How do you grip a surface that offers charges of both signs, exposed backbone and greasy side chains, all within reach of one antibody? That is the problem posed by our target, an HTH cro/C1-type domain-containing protein. Its site mixes lysines and aspartates with leucines, across helices and loops, and any polar group we bury there has to give up water.

The target sequence: MTDLGLYLAKKSINKAEVSRRTGISKSRLSQLSGNDTTKLRADELYLIALAIDANPCELLREICKDLKLLRV

Our starting binder, an antibody Fv: VH: QVQLVQSGAEVKKPGSSVKVSCKASGGSLDNYVISWVRQAPGQGLEYLGYISPNIDDENYNEKFKGRVTITADKSTSTAYMELSSLRSEDTAVYYCARTDVYSKSGYHSMDVWGQGTMVTVSS VL: DVVMTQSPLSLPVTLGQPASISCRSSQSLLNHNRVNKLNWFQQRPGQSPRRLIYKASNRSSGVPDRFSGSGSGTDFTLKISRVEAEDVGVYYCMQSIQTPYTFGQGTKLEIK

A model of the two together, with the target as the first chain:
Amino acid sequence: MTDLGLYLAKKSINKAEVSRRTGISKSRLSQLSGNDTTKLRADELYLIALAIDANPCELLREICKDLKLLRV
Amino acid sequence: QVQLVQSGAEVKKPGSSVKVSCKASGGSLDNYVISWVRQAPGQGLEYLGYISPNIDDENYNEKFKGRVTITADKSTSTAYMELSSLRSEDTAVYYCARTDVYSKSGYHSMDVWGQGTMVTVSS
Amino acid sequence: DVVMTQSPLSLPVTLGQPASISCRSSQSLLNHNRVNKLNWFQQRPGQSPRRLIYKASNRSSGVPDRFSGSGSGTDFTLKISRVEAEDVGVYYCMQSIQTPYTFGQGTKLEIK
């Protein structure tokens, strides 16, 4: 499960309701939840955050919490 | 702390179905992703799919898409895997495994496993 | 599907000697956070699998420090610094970068 998938699982959200409110298909949401190779677009992140009454900035920070700049 | 207890061994005829249960004790399914993995005698591990009961989300290995159904009953803290149209090649030990969504180690890592359920398909 | 290839498939080792198991994937296991979505499992004879390593290099709780994981991208290694009798079993790597999640073929570790 991806970082997005884990975040959604913690929030006890309804996938069908998120799909309805965002226009993102249930199939696409499942792919985003299970596959790191399915790339999350910025607009999808924004819409998902709104549909679950979350701050888009907080969602971004949570799914990128382990990301660091390269040391050169 | 959390244990996964699976239903007992089953002997089935070709063409029938089997439904294996996996009960979480010491916690609820709300915080878990339940995965199913099988192992044929003397063979390696094969992923079947998962369910995330909190978000009504299921994922299946396409190899089994038409034959496998994974469900959960949150009121009994029990997940189920049903395999239909059984063949002799489906003879295996079937495991459930969990990922705790709040664990820092929990990225579909299957950190707790059930004891396994032997399913034998023979005529 | 992501193909996971383990080497060797059979690993006889003398007690107290080191062991090394290789795992290669058909594509990178790095996610957007540069985290390797690779796990190692141990299955002792007659038992369920047990997770040893997650995120390529993190030991699970209760796993002895003689076990270590390393590697990144497509090439990974599990090392046992000093093999003990209780280490007999089959070791599997597994990727969780994309569904279906897949395992290596397994490496059977035996004491000579």

All the structures and effects we discuss come from prediction rather than measurement, and real binding may differ. Numbering runs sequentially along each chain. HC and LC mark the binder's heavy and light chains, and residues with neither label belong to the target.

At the outset, the heavy chain lies against the target's M1, the stretch from L6 to K15, and S30. The light chain meets M1, D3, the G34 to T37 loop and the tail from I63 to L70. Each mutant is built on the best design so far, which we call the template, and compared with it.

## Mutant 1

Here we examine LC N33D + LC I97M. Predicted binding is greatly diminished, and the starting design remains the template.

In the template, LC N33 in CDR-L1 hydrogen-bonds to D3 and the backbone of I63 and rests against D66, while LC I97 in CDR-L3 pairs its backbone with that of D36. The mutant cannot be placed reliably on the target, so we have no new contacts to read. A carboxylate beside two target aspartates would plausibly be repelled, but we cannot separate that from the methionine's effect.

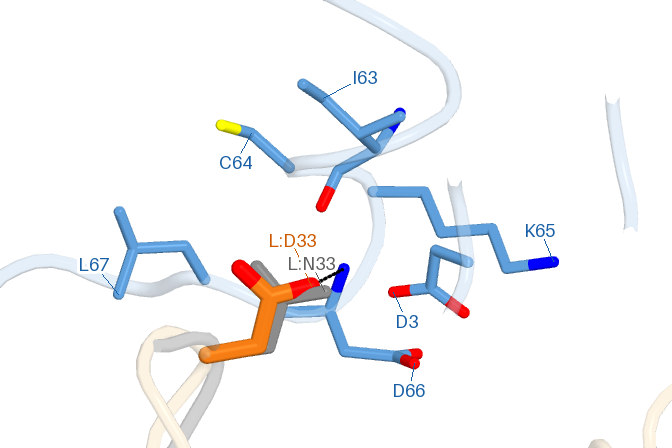
LC N33D is shown near target D3, I63 and D66, with the old side chain gray, the new one orange and target residues blue. Here and below, any dashes link polar atoms that lie close in one sampled model; the description keeps to bonds found in a majority of the models.

## Mutant 2

Introducing HC D57W + LC I97K decreases predicted affinity, so we keep neither substitution.

HC D57, in CDR-H2, forms a salt bridge with K15 and a hydrogen bond to S30. Tryptophan exchanges these for packing against L8, K15, L29 and S33, and HC E58 takes over the salt bridge. LC K97 keeps the contacts with D36, though LC N31 loses its hydrogen bond there. Bulk may be a poor replacement for the aspartate's polar fit, but the lysine could share the blame.

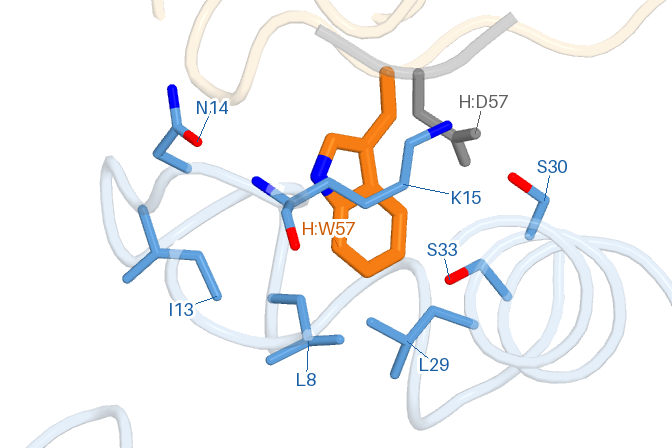
HC D57W is shown with target L8, K15, L29, S30 and S33.

## Mutant 3

The binder bearing HC Y107W + LC Q98S is predicted to stick about as well as the template, which stays.

At HC 107, in CDR-H3, either aromatic ring lies against L6. In CDR-L3, the shorter serine gives up glutamine's hydrogen bond to T37 and makes one to N35. Both look like even exchanges.

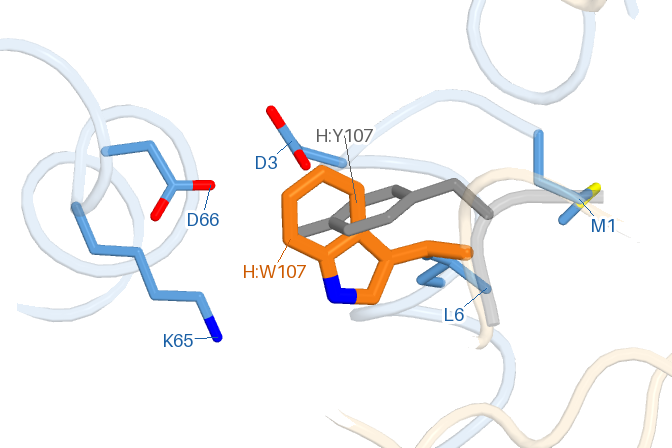
HC Y107W is shown with target M1, D3, L6 and K65.

## Mutant 4

Should we make HC D56G + LC S96D, recognition of the target is expected to improve. This mutant becomes the template.

The contacts do not explain the gain. HC 56, in CDR-H2, only grazes K15 before and after. LC 96, in CDR-L3, skims D36 and now M1 too. Nearby, HC I55 shifts from I13 to K15, and some packing on S12 and L6 is lost. Glycine may let CDR-H2 settle differently, but neither substitution is tested alone.

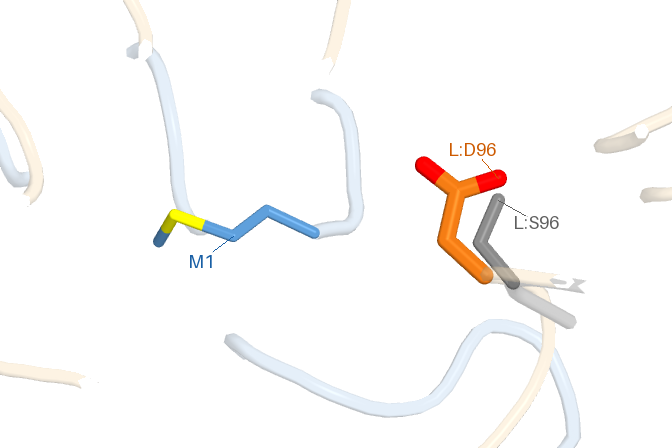
LC S96D is shown with target M1.

## Mutant 5

The summary for LC N31Y is a large setback in predicted binding, and we leave it behind.

This CDR-L1 asparagine hydrogen-bonds to D36, whereas tyrosine merely leans on it. The neighbours change too: LC H32 and LC N33 both lose their bonds to the I63 backbone, and LC N33 loses its bond to D3. New packing on L67 and T37 does not compensate. The likely reading is that a large ring disturbs the whole loop's polar network.

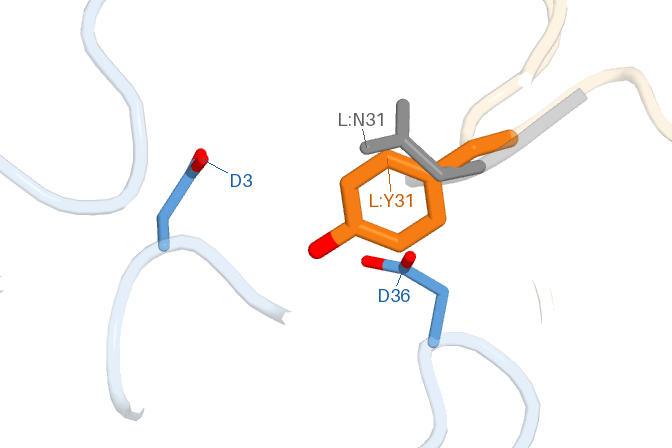
LC N31Y is shown with target D3 and D36.

## Mutant 6

The binder bearing HC G106E + LC Q98H is modelled as engaging the target less tightly than the template does, so both substitutions are dropped.

HC G106, in CDR-H3, brushes D3, L6 and K65. Glutamate finds no lasting partner there, and HC Y102 comes off K10. LC H98 retains the hydrogen bond to T37 and rests on N35. We might suspect the glutamate, which restricts the backbone and adds negative charge near D3, but the pair leaves that unproven.

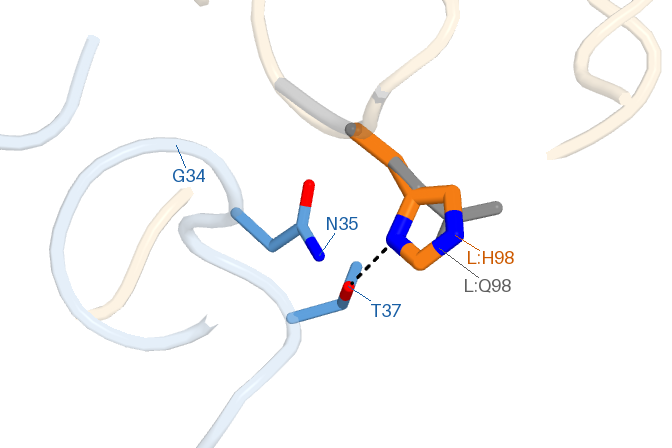
LC Q98H is shown with target G34, N35 and T37.

## Mutant 7

Here we examine HC I55Y. Computed binding is enhanced, and the tyrosine joins the template.

Both residues at this CDR-H2 position sit against L8, N14 and K15 and make a backbone-to-backbone hydrogen bond with K15. Since the partners are the same, the ring presumably covers them better: a flat aromatic face suits a leucine and the hydrocarbon stem of a lysine. The gain comes even though HC N54 loses its bond to the A9 backbone.

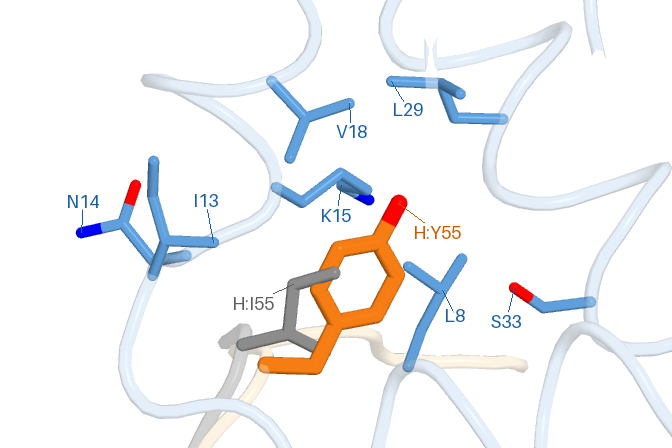
HC I55Y is shown with target L8, N14, K15 and V18.

## Mutant 8

Introducing HC N54L + LC I97L leaves predicted affinity essentially unchanged, and we keep the template.

HC N54 is by now only loosely in touch with the target, and leucine there reaches K10, K11 and S12. LC L97 preserves the backbone pairing with D36 and adds contact with T37. The extra contact brings no net benefit, perhaps because these polar partners give a leucine little greasy surface to bury.

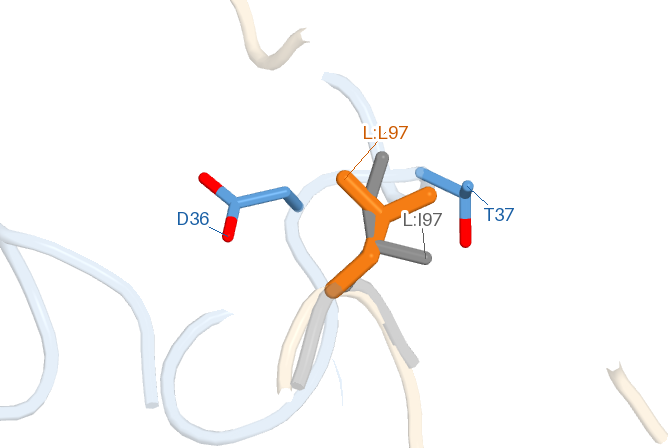
LC I97L is shown with target D36 and T37.

## Mutant 9

The binder bearing LC N33T + LC T99N is expected to stick about as well as the template, and is not carried forward.

LC T33 loses the asparagine's hydrogen bonds to D3 and I63, keeping only contact with L67. In CDR-L3, LC N99 retains the bonds to N35 and adds one to the G34 backbone, while HC Y55 picks up V18. Gains may offset losses, or the LC N33 bonds may matter less than they appear to. Either way, losing them need not cause the collapse we saw in mutant 1.

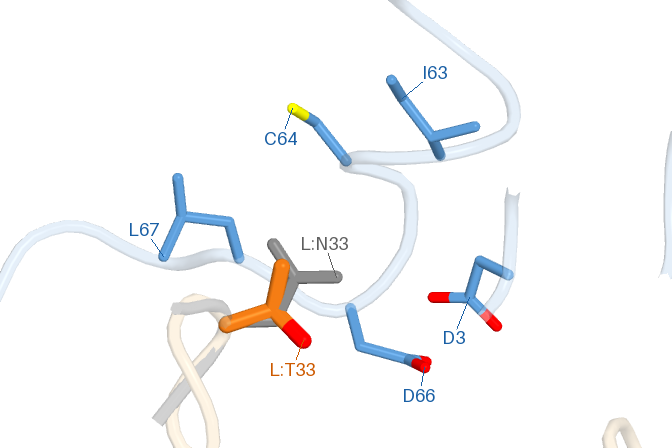
LC N33T is shown with target D3, I63 and L67.

## Mutant 10

Should we make HC Y102R + LC D96L, recognition is predicted to improve. Both substitutions enter the template.

Direct contacts say little about why. In CDR-H3, HC Y102 rests on K10, but the arginine has no stable partner. LC 96 remains at the fringe of M1 and D36. Elsewhere, HC V101 regains L6 and HC Y107 gains a hydrogen bond to D3, while LC N31 loses its bond to D36. Removing a negative charge near D36 could help, although that same aspartate arrived in an improved mutant.

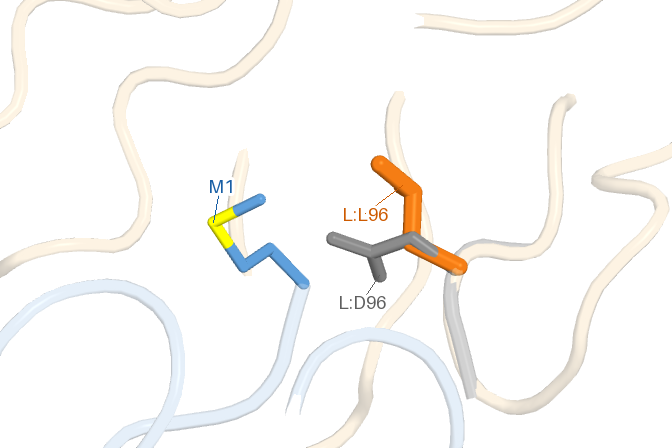
LC D96L is shown with target M1.

## Mutant 11

The summary for HC V101P + HC R102Y is a neutral change in predicted binding, so the template stands.

Proline in CDR-H3 keeps valine's contacts with L6 and K10 but lets go of A9. The restored tyrosine returns to K10, and LC N31 bonds to D36 again. Undoing the arginine at no net cost hints that LC D96L drove the previous gain, though proline could be masking a loss.

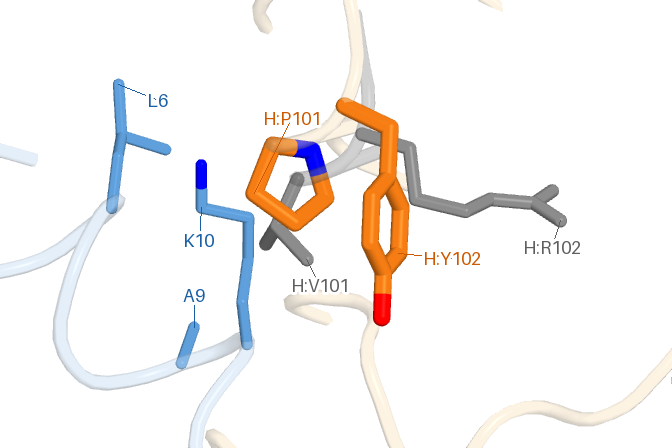
HC V101P + HC R102Y is shown with target L6, A9 and K10.

## Mutant 12

The binder bearing HC Y55N + LC R34D is computed to engage the target less tightly than the template does, and we set it aside.

HC N55 keeps the backbone bond to K15 but loses the ring's packing. LC R34, in CDR-L1, lies along L67 and L70 and hydrogen-bonds to the K68 backbone, whereas the short, acidic aspartate holds on to none of them. Each substitution strips contacts from a separate patch, so both may contribute.

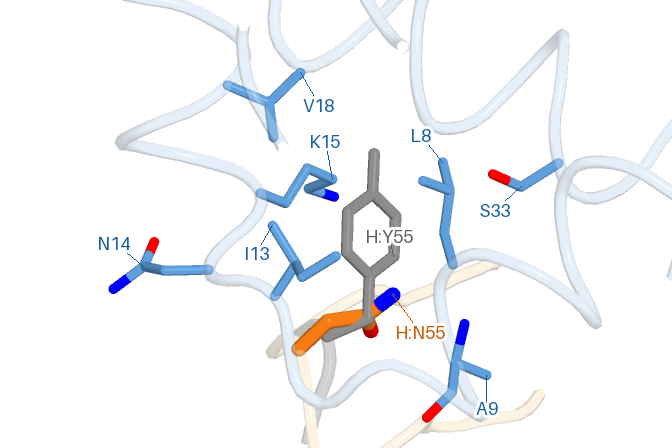
HC Y55N is shown with target L8, N14 and K15.

## Mutant 13

Here we examine HC T99I + HC V101P. Modelled binding is enhanced, and this becomes our template.

HC T99, in CDR-H3, scarcely reaches L6. Isoleucine instead settles against M1, joining HC V33 and HC Y50 around that hydrophobic residue. Proline again covers L6 and K10. HC R102 now meets K10 and LC N31 recovers its bond to D36, while HC Y107 loses some contact with D3. Because proline also appeared in a neutral pair, isoleucine is the likelier contributor, but it is never tested alone.

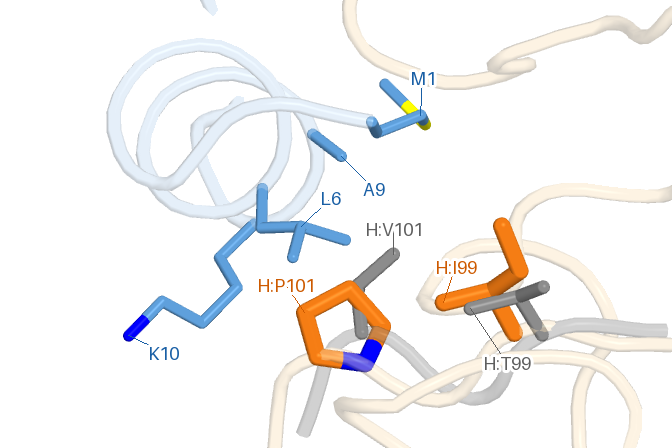
HC T99I + HC V101P is shown with target M1, L6, A9 and K10.

## Mutant 14

Introducing LC H32N + LC I97L leaves expected affinity about where it was, and neither is adopted.

LC H32, in CDR-L1, hydrogen-bonds to D3 and the I63 backbone. Asparagine bonds to K39 instead, which may make up for the loss. LC L97 behaves as before, holding D36 through the backbone and touching T37.

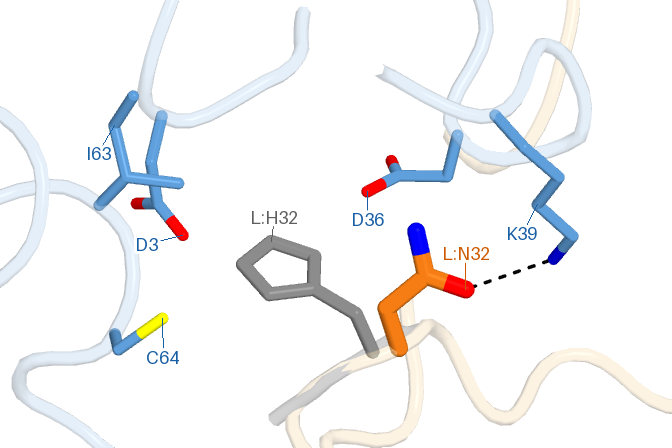
LC H32N is shown with target D3, K39 and I63.

## Mutant 15

The binder bearing HC D57Y is predicted to stick worse than the template, so the aspartate stays.

Tyrosine lies against K15 and S33 but forfeits the salt bridge to K15 and the hydrogen bond to S30. Elsewhere, HC Y55 gains V18 and LC R34 slips off L67. This single substitution echoes the tryptophan of mutant 2, suggesting that the position favors a small, charged partner over aromatic bulk.

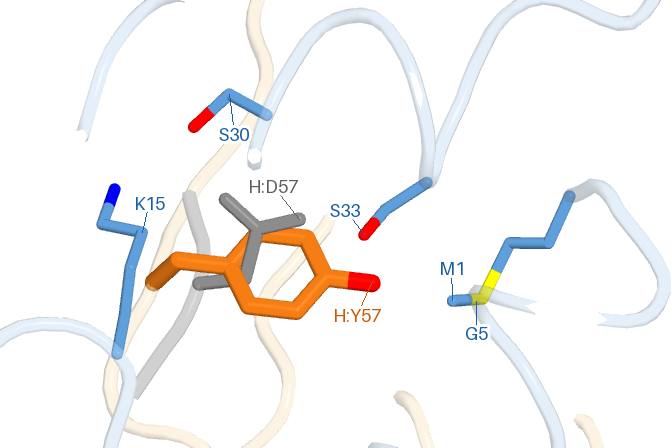
HC D57Y is shown with target K15, S30 and S33.

## What the target wants

The best design overall is mutant 13, which is predicted to bind far better than the start and has a confidently modelled interface. It carries HC I55Y + HC D56G + HC T99I + HC V101P + HC Y102R + LC S96L.

Its sequence: VH: QVQLVQSGAEVKKPGSSVKVSCKASGGSLDNYVISWVRQAPGQGLEYLGYISPNYGDENYNEKFKGRVTITADKSTSTAYMELSSLRSEDTAVYYCARIDPRSKSGYHSMDVWGQGTMVTVSS VL: DVVMTQSPLSLPVTLGQPASISCRSSQSLLNHNRVNKLNWFQQRPGQSPRRLIYKASNRSSGVPDRFSGSGSGTDFTLKISRVEAEDVGVYYCMQLIQTPYTFGQGTKLEIK

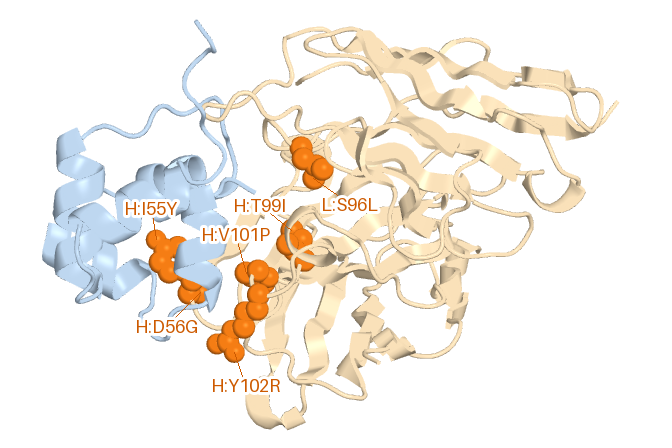
The final complex shows the target in pale blue and the binder in pale orange, with side chains that differ from the start as orange spheres.

On the heavy chain, the predictions favor an aromatic ring at HC 55, over L8, N14 and K15, and an aspartate at HC 57 for K15 and S30. Single substitutions support both. They also favor hydrophobic company for M1 from HC V33, HC Y50 and probably HC I99, with valine or proline at HC 101 and an aromatic at HC 107 covering L6. HC G56, HC R102 and LC L96 come from improved pairs, so their individual worth is uncertain.

On the light chain, the predictions favor a compact, polar asparagine at LC 31 facing D36, an uncharged polar residue at LC 33, and probably the long arginine at LC 34 along the target's tail. LC K37 pairs with D36, and LC 97 to 99 hold the G34 to T37 loop partly through backbone bonds, which may be why they tolerate modest changes.

The clearest things to avoid are aromatic bulk at LC 31 and at HC 57. Paired substitutions also caution against acidic side chains at LC 33, LC 34 and HC 106, and against shrinking HC 55 to a small polar residue.